Student: A phenylalanine on one helix of the transcriptional regulatory protein DegU faces a cluster of hydrophobic side chains on a 66-residue, three-helix minibinder.

The target, DegU, is: MKLNVLKIIVIDNDPSFHETYKYYFETYEEYSLVGIYASVKEALLDYDNVLPDIIASEVSMPDGCGIEGIGLFRKKDPEVKIIMISGQSDFGIVKKAFKNMANGYVSKPVGIKSLHHALNAIKYEGATISNDIAKKIIAMFQRKAYASFSERENQIIDYLCQGATYKTIADNLFVTPSTVNFHIQNIYLKLNVNSKSEALSKLREMEYSAHLV

The starting binder is: MSEEEKEEKALRELSEKLRKAKTDADYYYALAEYVEKLPDDELFRVLARVFKQKAEAEERERRRRR

Backbone model:
């Protein structure tokens, strides 16, 4: 039997999520929902009446940013755990949340089991990130690692992304088509792909992710 | 060694390990090692823990399938 029940508040301006959270917390033995608020301001006004162990907050709300609210809650309790639950999951927002001392970030939609898992991770590990956010960050780091292409490989990549043929690439770089093919095979090896279409798809994915970081 | 040089060295080590990785667990462990070498940051500490947990979970699943 677990005797330590942690007090949770939720901050989310969307009332459709309020009933969802109430239902979820009815099933949890280890966590008690002690407040639901539509804004950081409302939560702050009631804070001393509820004294939460964990704050689960949306990021983007009309009345104020949940990330900026982290600092305000920390002034009241330096030890409170703060988890963001948001539909915004780009790396810049996630990084900003953790730079402001958030303990976790979970993407919406959040299910009953995934929220329970996130709360357990906060309780026992002190921090968490949902799987889809972790996957995005993995892709970003993989792209960073592959950015070590040689200068010649980068030149060829630029031409491949423009739709150039091997002959055109060879002519522009003053090499043979055989030399171009050698470099392209090395590019495929570095990308862990077996075809031009796979390579182009992966290169486009890497460029798109770089613009989001 | 400067912070920039340390980060470049860590990235080269990551690239080598990712190239050699055979399983998803190998990828997750390599990522955890990389972020641990970056300047101390709350996000990177969380990421290292998450990547290690994913690697360990993947290894447990592989053992159960045997």
């Amino acid at each position: 039997m677990k005797l330590n029940v942690l007090k949770i508040i939720v901050i989310d301006n969307d009332p459709s999520f309020h009933e969802t959270y109430k239902y979820y917390f009815e099933t949890y033995e280890e966590y008690s929902l002690v407040g639901i608020y539509a804004s950081v301001k409302e939560a702050l006004l009631d804070y001393d009446n509820v004294l939460p162990d964990i704050i689960a907050s949306e990021v983007s709300m009309p009345d104020g940013c949940g990330i900026e609210g982290i600092g305000l809650f920390r002034k009241k309790d330096p030890e409170v755990k703060i988890i963001m639950i948001s539909g915004q999951s780009d790396f810049g927002i996630v990084k900003k949340a953790f730079k402001n001392m958030a303990n976790g970030y979970v993407s919406k939609p959040v299910g009953i089991k995934s929220l329970h898992h996130a709360l357990n991770a906060i309780k026992y590990e002190g921090a968490t990130i949902s799987n889809d956010i972790a996957k995005k960050i993995i892709a970003m780091f993989q792209r960073k690692a592959y950015a070590s292409f040689s200068e010649r490989e980068n030149q060829i990549i630029d031409y491949l992304c423009q739709g150039a043929t091997y002959k055109t690439i060879a002519d522009n770089l003053f090499v043979t088509p055989s030399t171009v093919n050698f470099h392209i095979q090395n590019i495929y090896l570095k990308l862990n792909v077996n075809s031009k279409s796979e390579a182009l798809s992966k290169l486009r994915e890497m460029e798109y992710s770089a613009h989001l970081v | 060694m400067s912070e920039e040089e340390k980060e470049e060295k860590a990235l080269r080590e990551l690239s080598e390990k990712l190239r050699k990785a055979k399983t998803d667990a190998d990828y997750y462990y390599a990522l955890a090692e990389y972020v641990e070498k970056l300047p101390d940051d709350e996000l990177f500490r969380v990421l290292a823990r998450v990547f290690k947990q994913k690697a360990e979970a993947e290894e447990r699943e592989r053992r159960r399938r045997r």

How do they meet?

Tutor: That residue is target F141. Binder helix 2 covers it and target I138, helix 1 lies by target A145, and helix 3 runs from target F91 and F98 to N131. All structures and outcomes here are predictions, with no affinity measurements behind them. Each mutant is compared with the template, the best design so far.

Student: What does the binder substitution D26E do?

Tutor: It is predicted to be harmless but no help, so the template stays. Neither acidic side chain keeps a contact with the target from this helix 2 position.

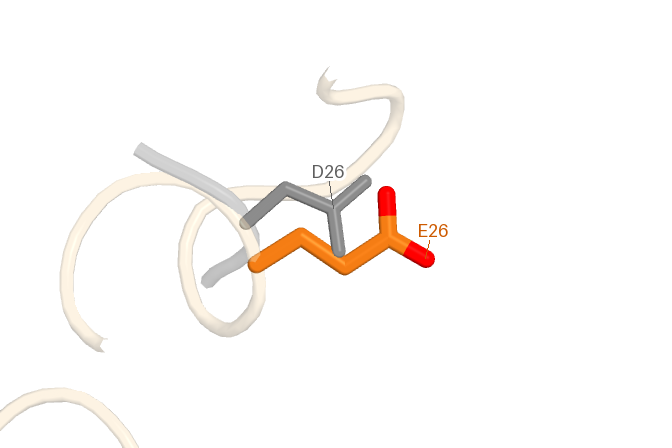
Binder D26E, old side chain gray and new orange, with target residues, elsewhere blue, too distant to be drawn. Here and below, any dashes link polar atoms that lie close in one sampled model; the text follows the consensus of the predictions, so the two can differ.

Student: And S15K/E42P/K54F?

Tutor: Predicted affinity increases greatly, and this becomes the template. In helix 3, binder K54 trades a hydrogen bond to target N131 for a ring resting on target N131, A134 and I138, plausibly a better cover for that largely nonpolar patch. Binder position 15 moves from target A145 to Y146, position 42 moves from target M101 to F98, and binder L43 gains target V94. No single substitution can take the credit.

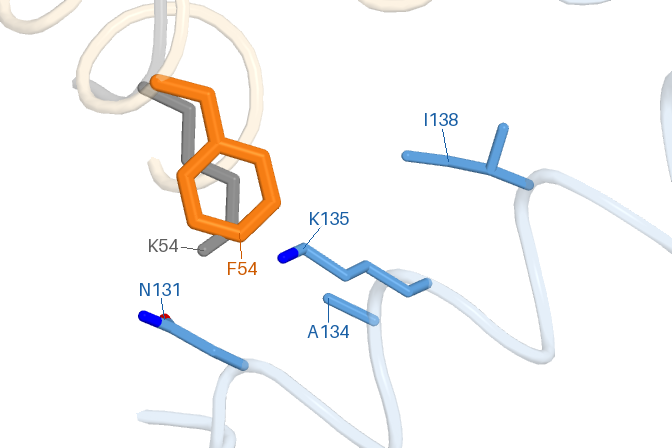
Binder K54F beside target N131, A134, K135 and I138.

Student: What about V35F?

Tutor: It is expected to hurt badly. Binder V35 in helix 2 sits against target F141, and the mutant cannot be placed reliably. Perhaps there is no room for another ring.

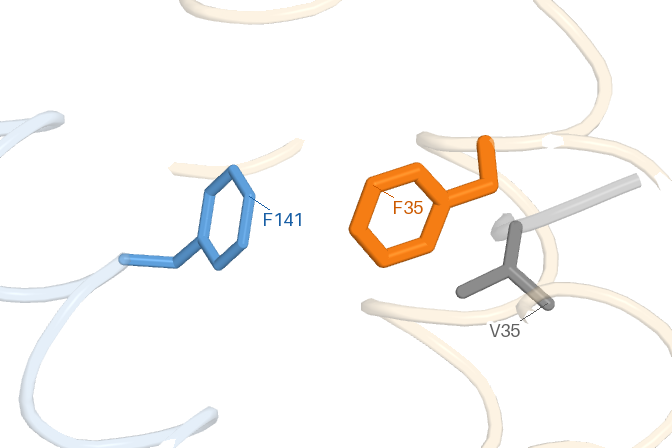
Binder V35F beside target F141.

Student: How does K15E/K22L/L43V fare?

Tutor: The modelled interface deteriorates sharply, leaving no trustworthy arrangement. In the template, binder L43 nestles among target F91, V94, K95 and F98, which valine may be too short to reach. But the charge also reverses next to target Y146, and binder loop residue K22 changes, though it has no lasting contact. The blame cannot be divided.

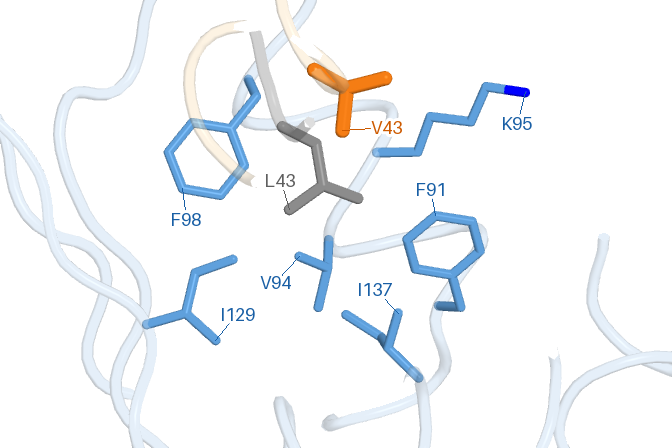
Binder L43V among target F91, V94, K95 and F98.

Student: And L14I/R19S/Y28F?

Tutor: This is predicted to be very harmful, with no dependable binding mode. In the template, binder L14 grazes target A145, binder R19 has no stable partner, and binder Y28 lies on target I138. Those modest contacts do not explain so large a loss.

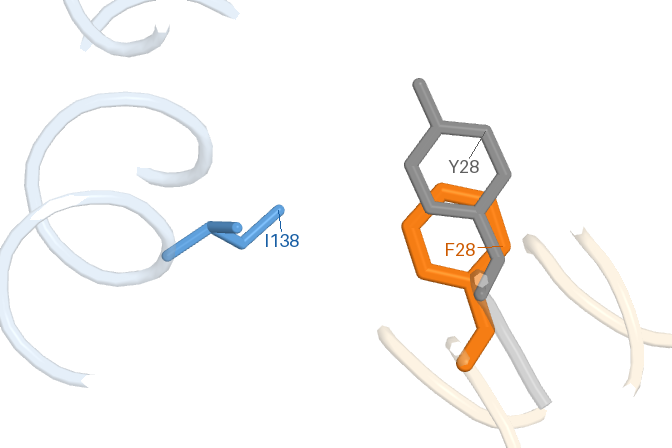
Binder Y28F beside target I138.

Student: What happens with D41Q?

Tutor: Predicted affinity decreases steeply. Binder D41, in the loop before helix 3, forms a salt bridge with target K99. Neutral glutamine cannot supply that charge pairing, which may be why the mutant's placement becomes uncertain.

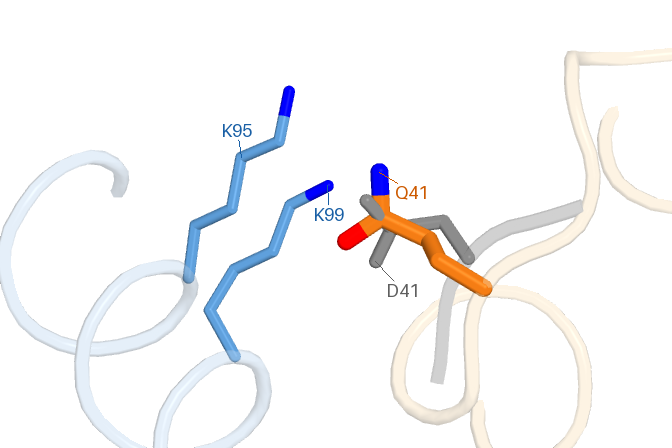
Binder D41Q, overlaid on the template's pose, near target K95 and K99.

Student: What of L18D/Y27L/L43T?

Tutor: It is expected to hurt greatly, and no convincing complex emerges. In the template, binder Y27 touches target I138 and hydrogen-bonds to target Q142, which binder L18 just brushes. Small, polar threonine seems ill suited to binder L43's hydrophobic niche, although, as with valine, other substitutions cloud the cause.

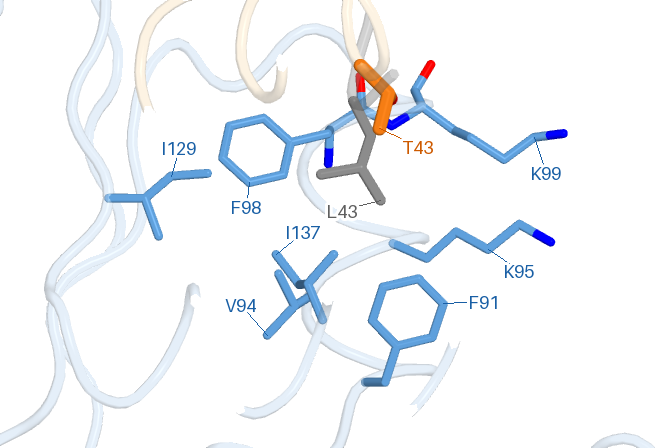
Binder L43T with target F91, V94, K95 and F98.

Student: And Y34I?

Tutor: The modelled interface deteriorates. Binder Y34 in helix 2 leans on target F141, whereas isoleucine finds no steady partner, and binder F51 loses that ring too. Binder L38 reaches it instead, and binder E7 gains a salt bridge to target K144, but these apparently cannot replace the aromatic packing.

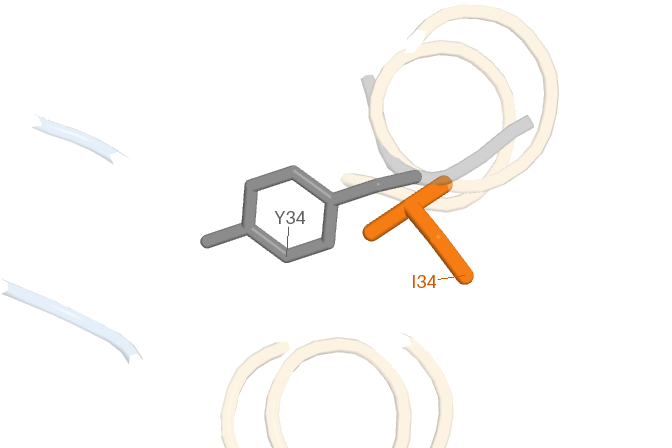
Binder Y34I, with the old binder overlaid on the new pose and no target residue near enough to draw.

Student: How about L47M?

Tutor: That is predicted to be strongly harmful. From helix 3, binder L47 fits among target I129, A134, I137 and F141, while methionine keeps only I137. Both are hydrophobic, so leucine's branched shape probably matters.

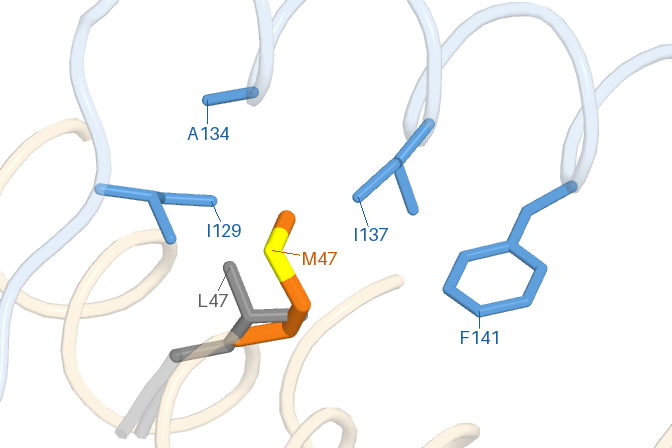
Binder L47M among target I129, A134, I137 and F141.

Student: What does F54T do?

Tutor: Predicted affinity decreases. Threonine gives up the packing on target N131, A134 and I138 and merely skims target V213. This isolates binder position 54 and suggests that its large ring contributes.

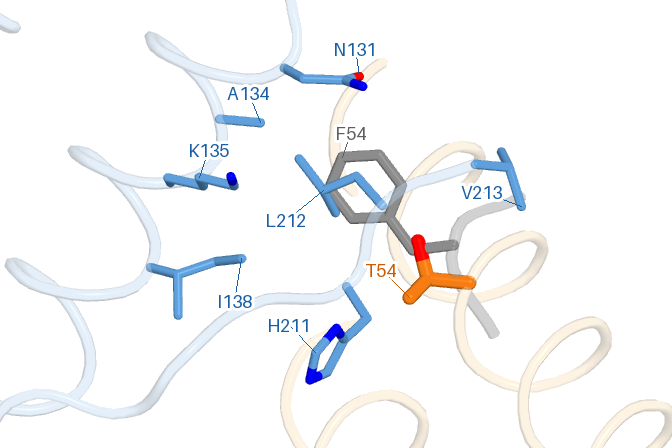
Binder F54T with target N131, A134, I138 and V213.

Student: And L14A/L18Q/F44L?

Tutor: The modelled interface deteriorates severely, and the binder has no clear placement. The original contacts are all light: binder L14 with target A145, binder L18 with target Q142, and binder F44 with target F91 and F141. Losing hydrophobic bulk might unsettle the binder's own fold, but the contacts cannot show that.

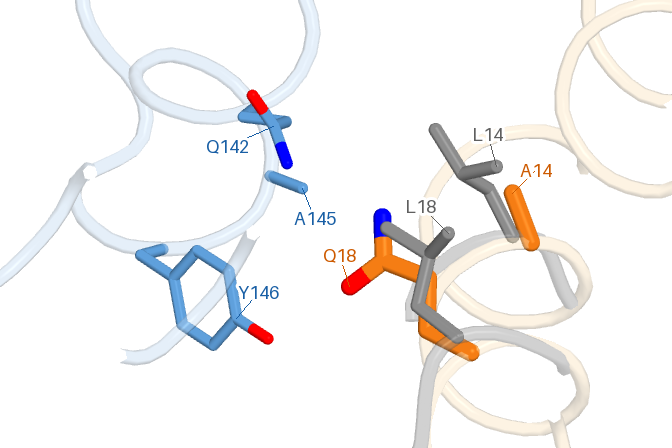
Binder L18Q and L14A, overlaid on the template's pose, near target Q142, A145 and Y146.

Student: What about F44M?

Tutor: It is expected to help, and it joins the template. Where the ring in binder helix 3 only grazes target F91 and F141, methionine settles against both. Its flexible chain may reach where a rigid ring cannot.

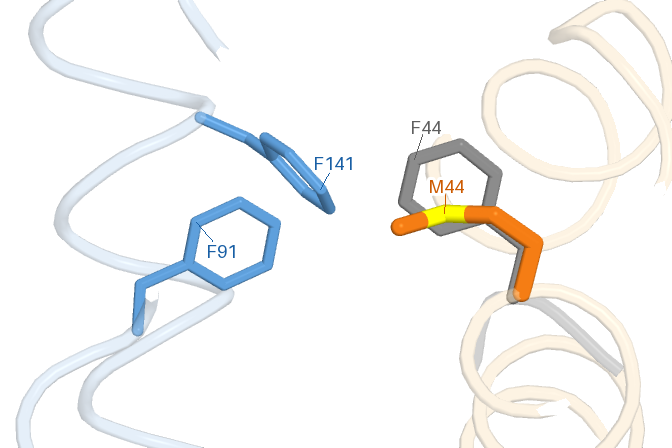
Binder F44M beside target F91 and F141.

Student: And K15L?

Tutor: Predicted affinity decreases a great deal. Binder K15 in helix 1 rests on target A145 in this template, yet leucine yields no reliable complex. That contact alone hardly explains it; the position may prefer a polar, perhaps positive, tip.

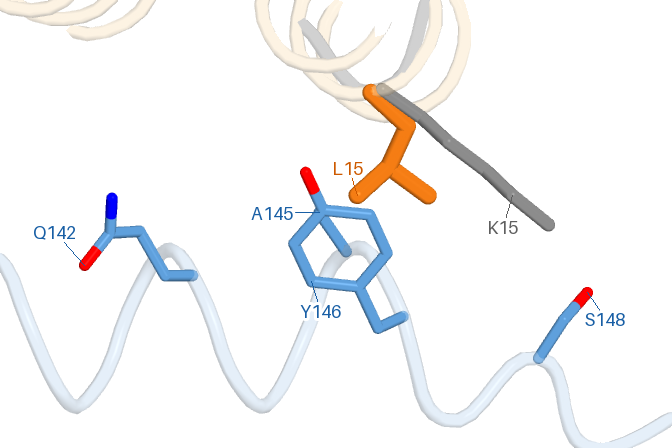
Binder K15L, overlaid on the template's pose, near target Q142, A145, Y146 and S148.

Student: How does R49P turn out?

Tutor: It is predicted to be very harmful. Binder R49 makes a salt bridge with target E125, while proline holds no contact, and binder L43 also loses target V94. Proline lacks a backbone amide hydrogen and may distort helix 3 here, unlike binder P42 at the start of the helix.

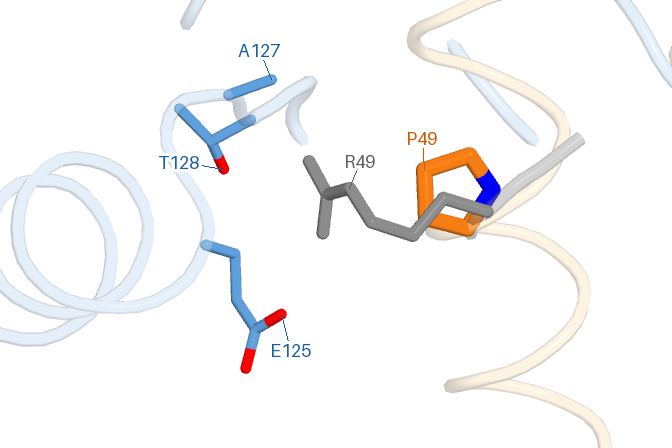
Binder R49P near target E125, A127 and T128.

Student: What about Y27K?

Tutor: The modelled interface improves, so this becomes the template. Binder Y27 in helix 2 by now only brushes target Q142, and lysine lightly touches target Q142 and E205, whose negative charge may suit it. The benefit could be indirect, since binder K15 gains a hydrogen bond to target S148 and binder R19 meets target K190.

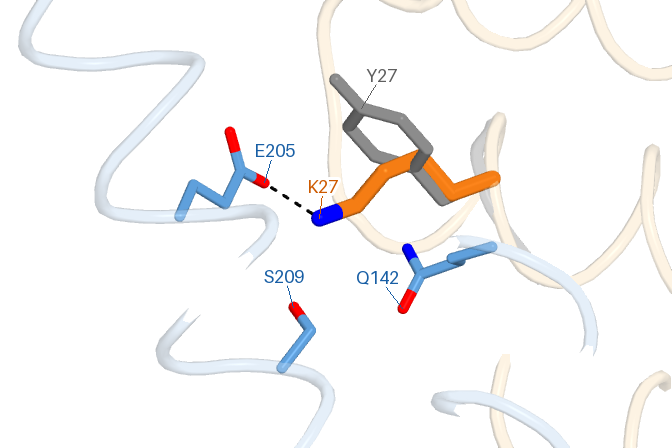
Binder Y27K, with the old binder overlaid on the new pose, near target Q142, E205 and S209.

Student: And L18F/L31R/R49N?

Tutor: Together they are expected to hurt. Binder position 18 loses target Y146, and position 31, now charged, keeps target I138 but loses F141. Asparagine only grazes target E125 and A127, where binder R49 makes a salt bridge and a hydrogen bond to the backbone. The binder shifts, its L11 and L14 leaving target A145 as its Y34 and V35 reach target I138. Any of the substitutions could contribute.

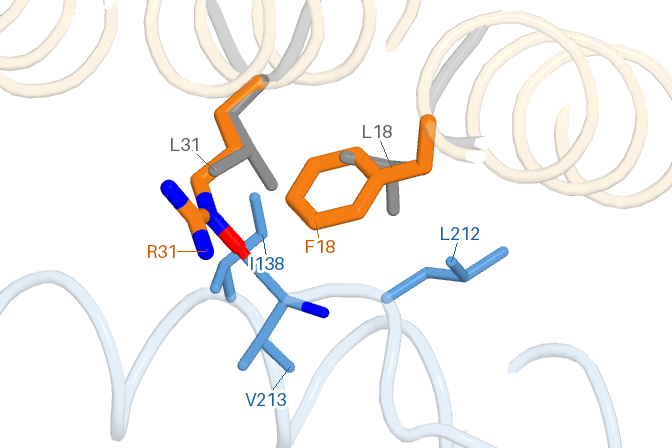
Binder L31R and L18F, with the old binder overlaid on the new pose, near target I138, L212 and V213.

Student: What does D26E/R49P/R62E do?

Tutor: Predicted affinity decreases sharply. Proline forfeits binder R49's links to target E125 and A127. Binder R19, L31 and V46 also lose target K190, I138 and T128, respectively, though L31 gains target Q142. Binder positions 26 and 62 have no lasting contacts before or after, so R49P, harmful alone, is the likeliest cause.

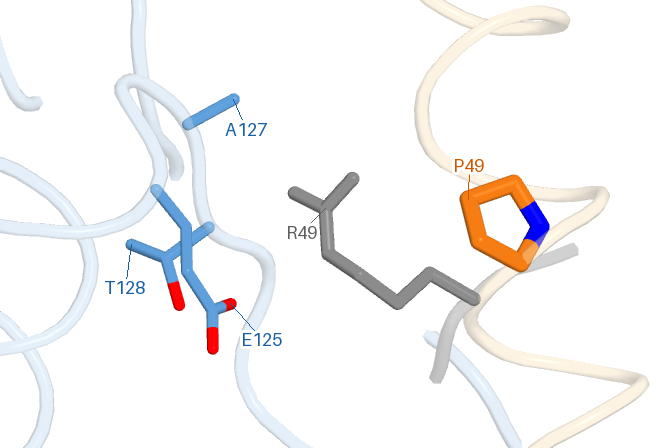
Binder R49P beside target E125, A127 and T128.

Student: Which design comes out best?

Tutor: The one carrying S15K/Y27K/E42P/F44M/K54F, whose modelled interface is confident and far better than the starting one.

Its sequence is: MSEEEKEEKALRELKEKLRKAKTDADKYYALAEYVEKLPDDPLMRVLARVFKQFAEAEERERRRRR

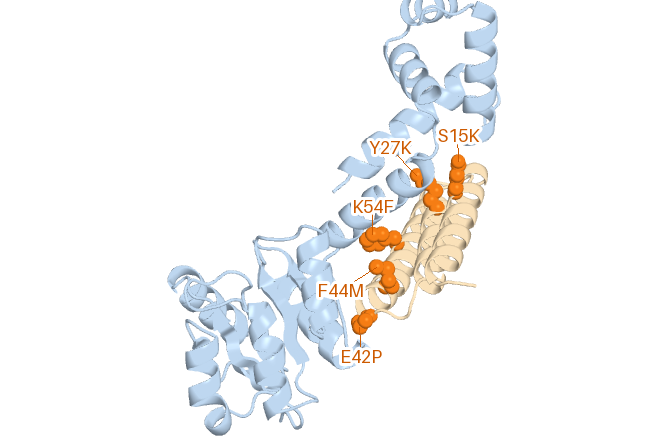
The final complex, target pale blue and binder pale orange, with side chains that differ from the start as orange spheres.

Student: So what does this target want from a binder?

Tutor: The predictions favor a closely fitted hydrophobic face. Binder L31, Y34, V35, M44 and F51 surround target F141, with an aromatic ring preferred at 34, a small side chain at 35 and a flexible one at 44. Binder position 47 favors leucine against target I129, A134 and I137, and position 54 a large ring over target A134 and I138. Binder L43 fills the niche by target F91 and F98, though the evidence for it comes only from combined substitutions.

Around that face, the predictions favor charged side chains: binder D41 for target K99, binder R49 for target E125, binder K15 near target S148 and binder K27 near target E205. They argue against removing those charges, putting proline in the middle of helix 3, or assuming that one hydrophobic side chain can stand in for another.